What does the binder sit on here? The target is HicB, an antitoxin protein from Chromatiales, and the surface to cover is a mixed one: a greasy strand edge and loop, flanked by helices that carry acidic side chains. The binder is a nanobody, a single antibody domain that reaches its target with three loops, CDR1 to CDR3.

Target, HicB: MNVNCYIYQITWSPEDDAYLGRCVEFPALSWLASTPEEALLGIRQVIADVIADLEINAESIPEPVDKKHYCKAA

Starting nanobody: EVQLVESGGGLVQAGGFLRLSCELRGSNFIRSYMAWFRQAPGKEREFVAGMSWKTNYAEFVKGRFTISRDNAKSTVYLQMSSLKPEDTAIYFCARKYGNAGSPDPESYDYWGRGTQVTVSS

This is the structural model for those sequences.
Amino acid sequence: MNVNCYIYQITWSPEDDAYLGRCVEFPALSWLASTPEEALLGIRQVIADVIADLEINAESIPEPVDKKHYCKAA
Amino acid sequence: EVQLVESGGGLVQAGGFLRLSCELRGSNFIRSYMAWFRQAPGKEREFVAGMSWKTNYAEFVKGRFTISRDNAKSTVYLQMSSLKPEDTAIYFCARKYGNAGSPDPESYDYWGRGTQVTVSS
Repeated sequence: MNVNCYIYQITWSPEDDAYLGRCVEFPALSWLASTPEEALLGIRQVIADVIADLEINAESIPEPVDKKHYCKAA
Repeated sequence: EVQLVESGGGLVQAGGFLRLSCELRGSNFIRSYMAWFRQAPGKEREFVAGMSWKTNYAEFVKGRFTISRDNAKSTVYLQMSSLKPEDTAIYFCARKYGNAGSPDPESYDYWGRGTQVTVSS
């Protein structure tokens, strides 16, 4: 599964005094980091870990909602 | 298989201390938020403390408990001191992916069996 096809959002969280990485397709997941770049890397890694668990358990994996604008052509 | 292995509960007198341990097996500890919840008879499960990048404590803790972790052992600890009879409950370890916590039990995907803490007056 290509995690780069998902929609990522990086925002500043005043409550956490940190950047927050989120993913539209996995709304319960997030990652806090001191830079926007680290927040993006972290949320991607969390998503990759979750997908591996879903595959092991033969569970469905969320489909990217906008492949046209977020997915590189094969 | 993901497992949470708890230990350290028991019976203590008021004013005493306990240290709870919870080892995460079969999943990525570094990318996990580890939390302790507790449940007294007839009450809902409530957040006590959690840890990943930052630490979070419920207000009722008031500095009496300290959460810590040992990444090499994939283990989170809850050091409990100045224990009160009101702290009597089953304490559960829980995990969610990510490094941001939640007070909502439904946000956590794996749970330990729980360990009984009983504080006598």

Residues are counted straight along each chain, not by an antibody numbering scheme. On the target, W31, L32, A33 and V46 supply the greasy part, and D16, D49 and D53 the acidic part. On the binder, R31 in CDR1 lies against W31, Q45 and V46 and forms a salt bridge with D49. In CDR2, W53 covers A33, and K54 hydrogen-bonds to the backbone of D16. In CDR3, Y97 sits among V46, D49, V50 and D53, N99 holds W31 and L32, and A100 rests on L32.

Structures and binding outcomes alike are computed, by a model that judges predicted interfaces; nothing here is measured. Each variant is compared with the parent, the best design so far, and replaces it only if predicted to bind better.

## G98Y

Problem: G98 sits in CDR3, between Y97 and N99. Statement: G98Y would impair predicted recognition of the target. True?

Solution: True, recognition is predicted to be impaired. G98 has only light contact with the target's S30, W31 and V46, and the model finds no reliable placement for Y98. A likely reason is size: a bulky ring replaces a residue with no side chain, at a spot close to the target.

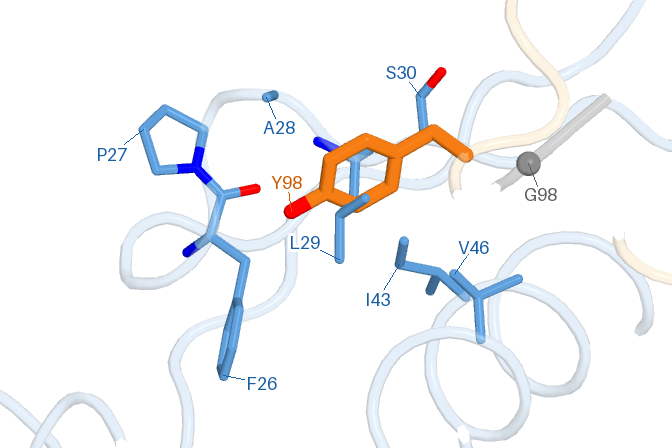
G98Y laid onto the parent's pose, with the old side chain gray, the new one orange and target residues F26, P27, A28, L29, S30, I43 and V46 blue. These views use one predicted model apiece and draw its polar contacts as dashes; the text counts only contacts that most of the models share.

## R31N/Y97F/N99G

Problem: Three contact residues change together, one in CDR1 and two in CDR3. If you can, please tell me: does the binder become less sticky toward the target in the prediction?

Solution: Yes, less sticky. In the parent, R31 pairs with D49, Y97 hydrogen-bonds to D53, and N99 hydrogen-bonds to the backbone of L32. The changes remove the charge, the hydroxyl and the amide that could serve those contacts, which may explain the loss. The new residues have no dependable pose, and the variant can't say which change costs most.

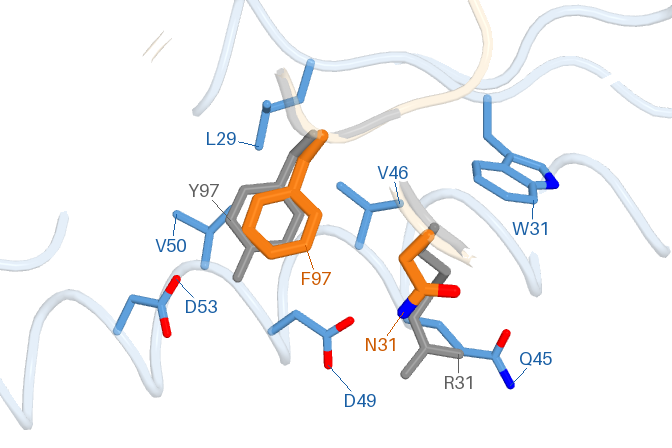
R31N and Y97F laid onto the parent's pose, near target residues L29, W31, Q45, V46, D49, V50 and D53.

## N99T

Problem: Now N99 changes alone, to a smaller residue that is still polar. Give me a call on N99T: keep, cut, or indifferent?

Solution: Cut; predicted binding worsens. N99 touches W31 and L32 and hydrogen-bonds to the backbone of L32. Threonine can hydrogen-bond too, but it lacks the amide group, so it probably doesn't replace asparagine here. The model is unsure where T99 goes, so the loss of that bond is an inference.

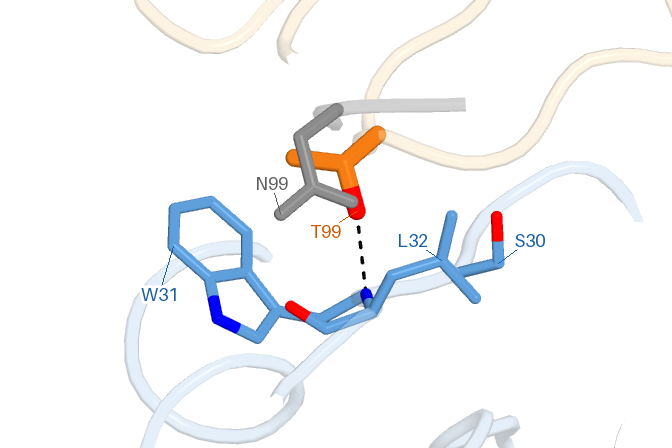
N99T beside target residues S30, W31 and L32.

## A100R

Problem: A100, in CDR3, makes one small greasy contact, with L32. Statement: A100R would impair predicted recognition of the target. True?

Solution: Not true; recognition is predicted to improve by a large margin, and the variant becomes the parent. R100 keeps the contact with L32, adds one with L20, and forms a salt bridge with D16. It also comes near the target's R22, a like charge. The new pairing of opposite charges probably outweighs that repulsion.

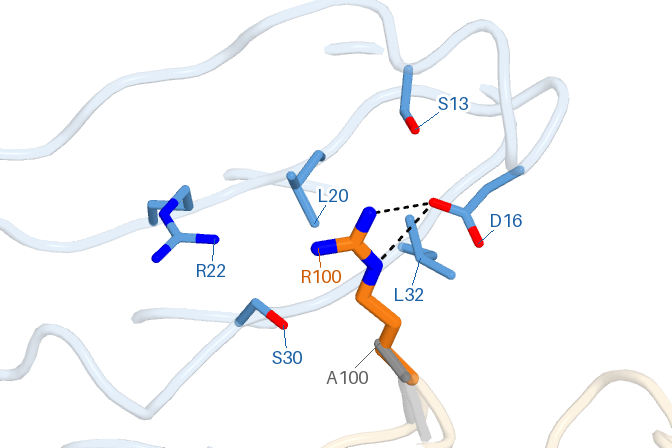
A100R among target residues S13, D16, L20, R22, S30 and L32.

## R100S

Problem: The same position changes again, from the new arginine to a small polar residue. Does the R100S variant make the binder less sticky toward the target, as the model sees it?

Solution: Yes, less sticky. S100 only grazes S30 and L32, and the salt bridge with D16 is gone. W53 gains contact with S34, and K54 with D16, but these don't make up the difference. Serine is short and uncharged, so it can't pair with the acid as arginine does.

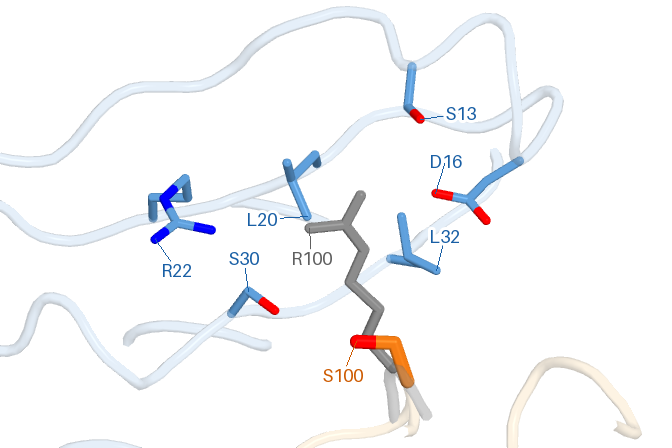
R100S among target residues S13, D16, L20, R22, S30 and L32.

## N28S/R31T/N99Y

Problem: Two CDR1 residues and one in CDR3 change at once. What is your call: keep, cut, or indifferent?

Solution: Cut; predicted binding worsens greatly. N28 contributes little, just a light touch on D49. R31 and N99 contribute more, through the D49 salt bridge and the hydrogen bond to the backbone of L32. Threonine has no charge to offer D49, which is one plausible cost. None of the three new residues is placed with confidence, and their effects can't be separated.

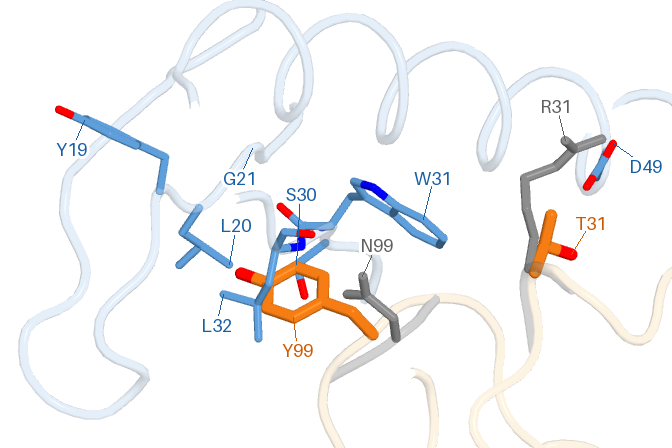
N99Y and R31T laid onto the parent's pose, near target residues Y19, L20, G21, S30, W31, L32 and D49.

## G98S

Problem: G98 returns, this time with the smallest polar side chain. Statement: G98S would impair predicted recognition of the target. True?

Solution: True, and the predicted impairment is large. Yet S98 gains hydrogen bonds to S30, both to its side chain and to its backbone. The only listed loss is R31's contact with V46, which seems too small to account for the result. The contacts don't explain it; perhaps even a small side chain disturbs the loop here.

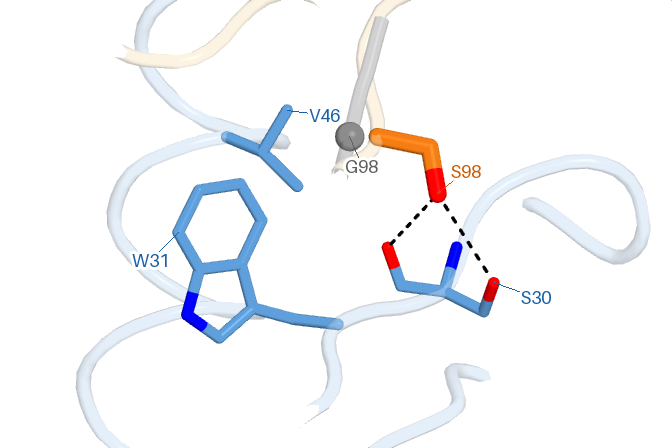
G98S beside target residues S30, W31 and V46.

## R31I

Problem: R31 changes alone, to a greasy residue of moderate size. If you can, please tell me: is the binder predicted to become less sticky toward the target?

Solution: Yes, less sticky. I31 still lies against W31 and V46, and touches D49, but it loses Q45 and the salt bridge. Elsewhere N28 gains a hydrogen bond to D49, while Y97 loses its contact there. Isoleucine suits the greasy neighbors but has no charge for the acid, which probably explains the drop.

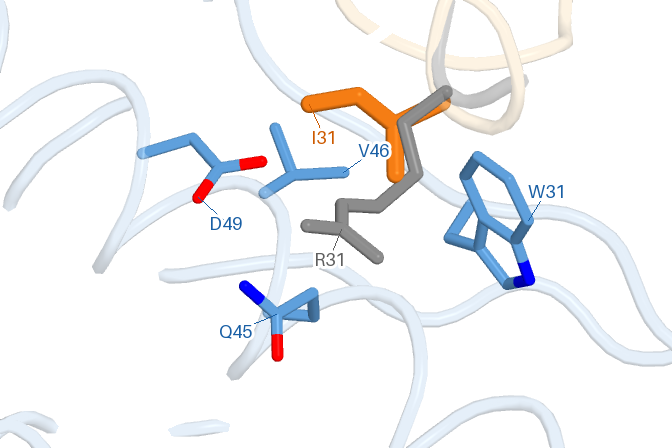
R31I beside target residues W31, Q45, V46 and D49.

## I30L/G98S/N99T

Problem: I30 in CDR1, which only brushes W31, changes along with two CDR3 neighbors. Keep, cut, or indifferent?

Solution: Cut; the model predicts much worse binding. N99T and G98S each lower predicted binding alone, so a poor result together is no surprise. The asparagine's amide is lost again, a likely part of the cost. I30L is never isolated, and none of the new side chains has a trustworthy position.

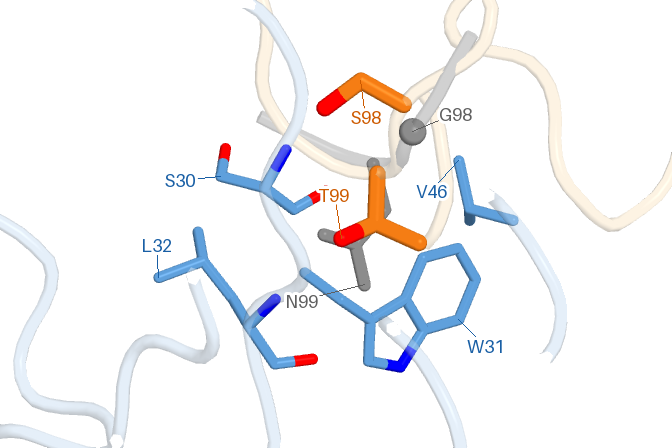
N99T and G98S laid onto the parent's pose, near target residues S30, W31, L32 and V46.

## G98F

Problem: G98 now becomes an aromatic residue without a hydroxyl. Statement: G98F would impair predicted recognition of the target. True?

Solution: True, recognition is predicted to be strongly impaired. Greasy W31 and V46 are close by, so an aromatic ring might look welcome. But F98 gets no reliable placement, and bulk is again the likely problem at a position where glycine sits close to the target.

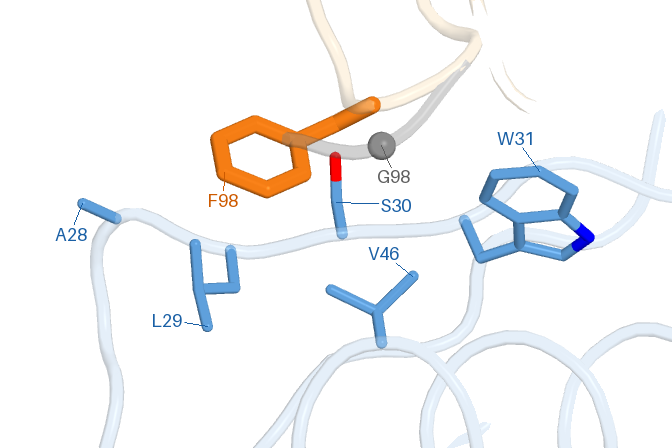
G98F beside target residues A28, L29, S30, W31 and V46.

## K54H

Problem: K54, in CDR2, hydrogen-bonds to the backbone of D16. With histidine there instead, does the model see a binder that is less sticky toward the target?

Solution: No, it becomes stickier, and the variant is the new parent. H54 keeps the backbone hydrogen bond, adds one to the side chain of D16, and lies against that residue. W53 also gains contact with S34. A compact polar ring may simply engage D16 more fully than lysine's long, flexible chain.

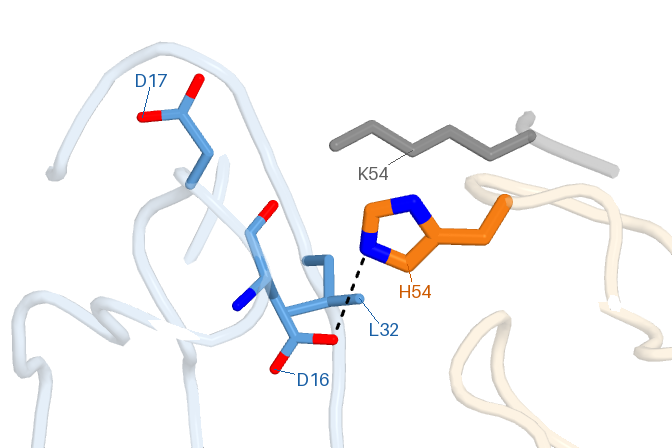
K54H beside target residues D16, D17 and L32.

## G26H/N28Q/H54R

Problem: Two CDR1 changes join an arginine at the CDR2 position just discussed. What is your call: keep, cut, or indifferent?

Solution: Indifferent; predicted binding is flat, and the parent stays. Q28 now rests on D49, H26 grazes D53, and S27 hydrogen-bonds to D53. Against that, R54 bonds only to the backbone of D16 and D17, W53 loses S34, Y97 loses D49, and R100 loses its salt bridge with E15. Gains and losses may cancel, though the variant can't show which matter.

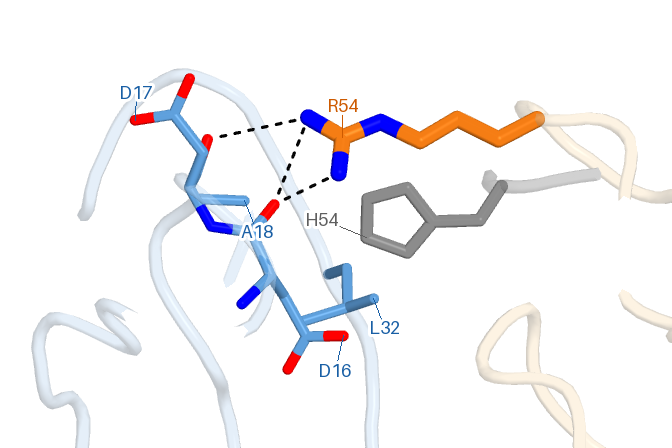
H54R beside target residues D16, D17, A18 and L32.

## N28S/I30E/R31F

Problem: Three CDR1 changes arrive together, one adding a negative charge and one removing a positive one. Statement: this variant would impair predicted recognition of the target. True?

Solution: True, with a large predicted impairment. S28 and E30 touch the target as lightly as the residues they replace, and Y97 gains contact with V46. F31 keeps W31, Q45 and V46 but can't form the salt bridge with D49. That lost charge pairing is a likely contributor, though the changes aren't separated.

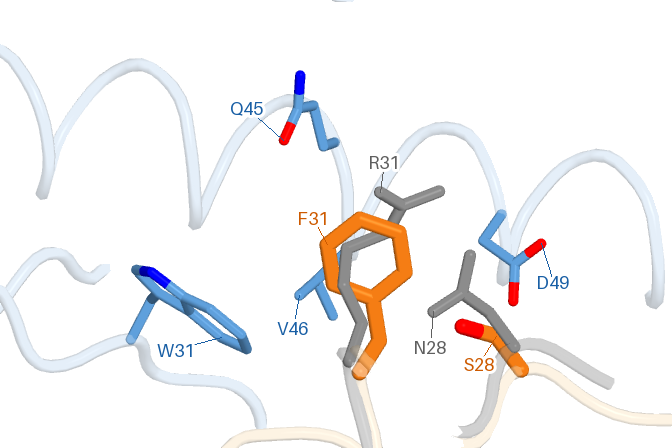
R31F and N28S beside target residues W31, Q45, V46 and D49.

## N99Y

Problem: N99 becomes tyrosine, with nothing else altered. If you can, please tell me: does the predicted binder become less sticky toward the target?

Solution: Yes, far less sticky. N99 sits against W31 and L32 and bonds to the backbone of L32. Tyrosine is much larger and has no amide, so it probably doesn't fit the asparagine's place. The model can't settle on a pose for Y99, so the contacts themselves don't confirm this.

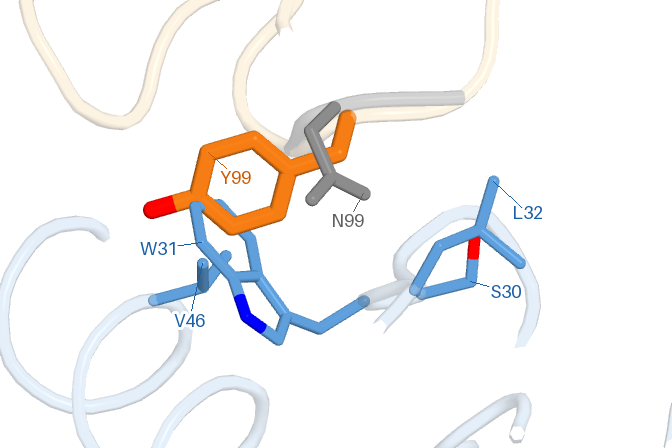
N99Y laid onto the parent's pose, near target residues S30, W31, L32 and V46.

## G26H/N28Q/Y110D

Problem: The CDR1 pair G26H/N28Q returns, now with a change at Y110, a CDR3 residue that just grazes N57. H54 stays. Keep, cut, or indifferent?

Solution: Keep; binding is predicted to improve, and this variant becomes the parent. Q28 rests on D49, H26 lightly meets D53, and S27 hydrogen-bonds to D53. Y97 trades contact with D49 for L29, and D110 has no lasting contact. The longer polar side chain at 28 may help by reaching D49, but the credit belongs to the set.

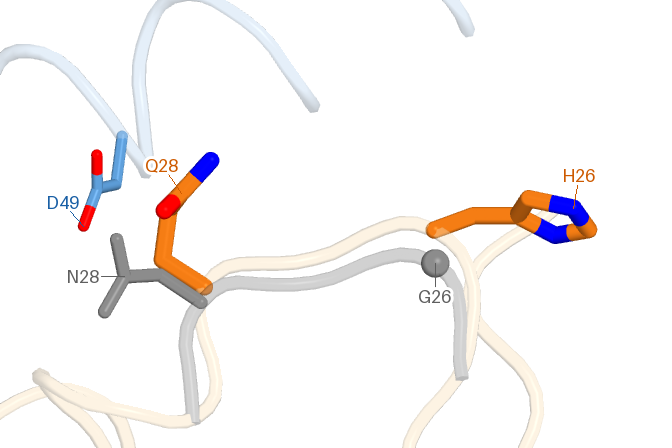
N28Q and G26H beside target residue D49.

## W53H/H54L/Y97M

Problem: Two CDR2 residues and one in CDR3 change. Statement: the variant would impair predicted recognition of the target. True?

Solution: True, and by a large predicted margin. W53 covers A18, L32, A33 and S34, while H53 holds nothing steadily. L54 loses every contact with D16, as a greasy side chain without hydrogen-bonding groups plausibly would. M97 touches V46 and V50 but gives up the hydrogen bond to D53. R100 also loses its salt bridge with E15. The blame can't be divided.

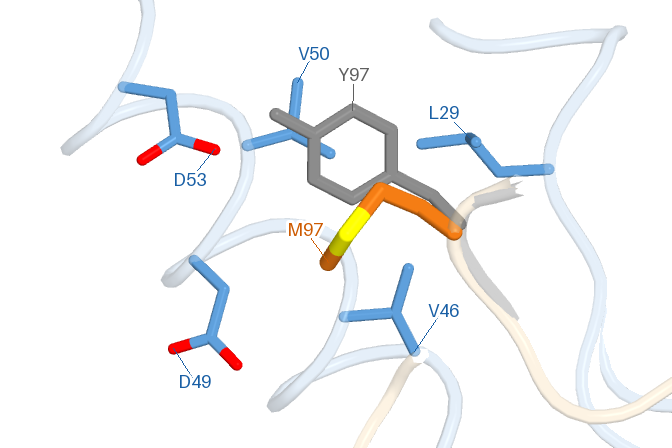
Y97M beside target residues L29, V46, D49, V50 and D53.

## R31Y/N99W/R100Q

Problem: Both arginines that pair with acids change, and so does the asparagine at 99. As the model sees it, is the binder less sticky toward the target?

Solution: Yes, far less sticky. R31 pairs with D49, and R100 with E15 and D16. Tyrosine and glutamine are both uncharged, so those salt bridges can't form, a probable cause of much of the loss. W99 also replaces a modest amide with a large ring. No new side chain is confidently placed, so the shares remain unknown.

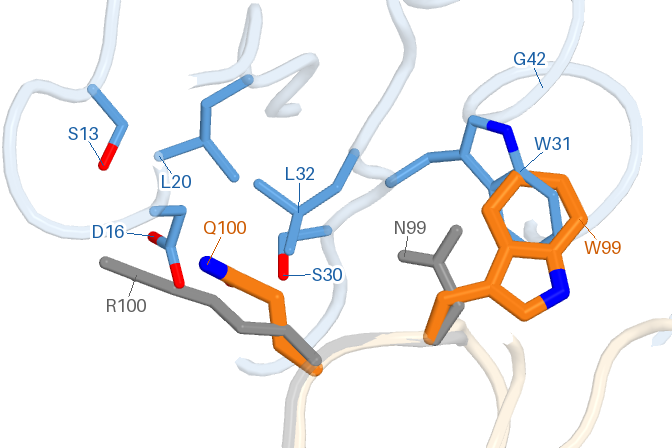
R100Q and N99W laid onto the parent's pose, near target residues S13, D16, L20, S30, W31, L32 and G42.

## R31F/N99T/E106S

Problem: Two contact residues change along with E106, a CDR3 residue that has no steady contact with the target. What is your call: keep, cut, or indifferent?

Solution: Cut; predicted binding worsens greatly. Phenylalanine can't pair with D49, and N99T is already predicted to be harmful alone. Those two are the likelier sources of the loss, but E106S isn't tested separately, and the model has no firm pose for any of the three.

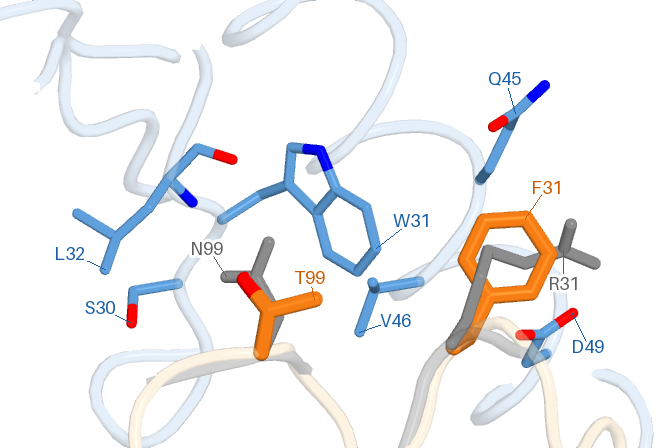
N99T and R31F laid onto the parent's pose, near target residues S30, W31, L32, Q45, V46 and D49.

## R31F/W53Y/R100E

Problem: One arginine becomes aromatic, another becomes acidic, and W53 becomes a smaller aromatic. Statement: this variant would impair predicted recognition of the target. True?

Solution: True, recognition is predicted to be strongly impaired. F31 keeps W31 and Q45 but loses V46 and the D49 salt bridge. Y53 keeps most of the tryptophan's contacts, missing only S34. E100 bonds to S30 and touches L32, but its negative charge now sits near D16. Repulsion there is a likely part of the cost, with the three effects still mixed.

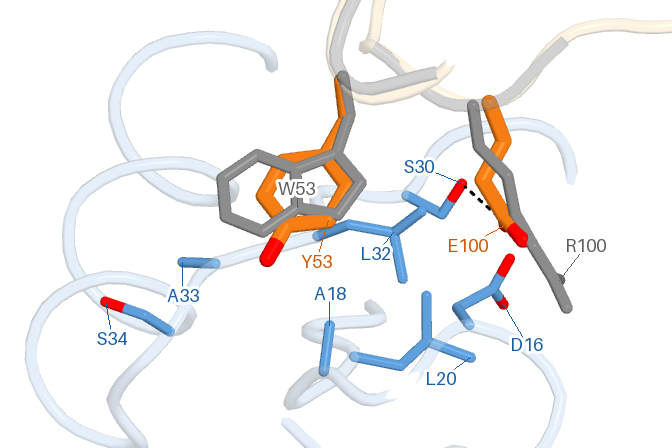
R100E and W53Y beside target residues D16, A18, L20, S30, L32, A33 and S34.

## What this target wants

The best design overall is the G26H/N28Q/Y110D variant, which also carries A100R and K54H. It is predicted to bind far better than the starting nanobody.

Final nanobody: EVQLVESGGGLVQAGGFLRLSCELRHSQFIRSYMAWFRQAPGKEREFVAGMSWHTNYAEFVKGRFTISRDNAKSTVYLQMSSLKPEDTAIYFCARKYGNRGSPDPESYDDWGRGTQVTVSS

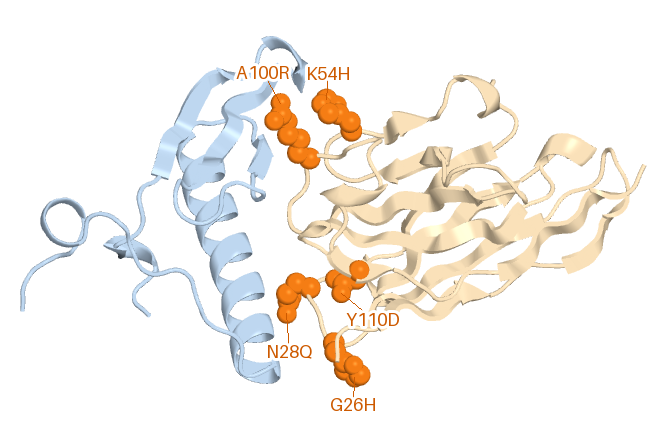
The whole final complex, with the target pale blue, the binder pale orange and the side chains that differ from the start shown as orange spheres.

What do the predictions favor? First, positive charge facing the acids. Arginine at 31 meets D49, and arginine at 100 meets E15 and D16. Isoleucine at 31 and serine at 100 each lower predicted binding alone, and every combination that removes either arginine fares badly too. An acid at 100 looks especially unwise beside D16, though it was tried only in company.

Second, a close fit in the middle of CDR3. Glycine is favored at 98, where serine, phenylalanine and tyrosine all lose. Asparagine is favored at 99, where threonine and tyrosine each lose alone.

Third, a polar side chain at 54 to engage D16. Histidine beats lysine in a direct comparison; arginine and leucine there appear only in mixed variants.

The rest is less certain. W53 covers the greasy patch around L32 and A33, and Y97 bonds to D53, so keeping both seems prudent, but neither is tested alone. The changes at 26, 28 and 110 help as a set, and which of them matters remains open. Above all, avoid trading a charged or hydrogen-bonding contact for greasy bulk: on this surface, the predictions rarely reward it.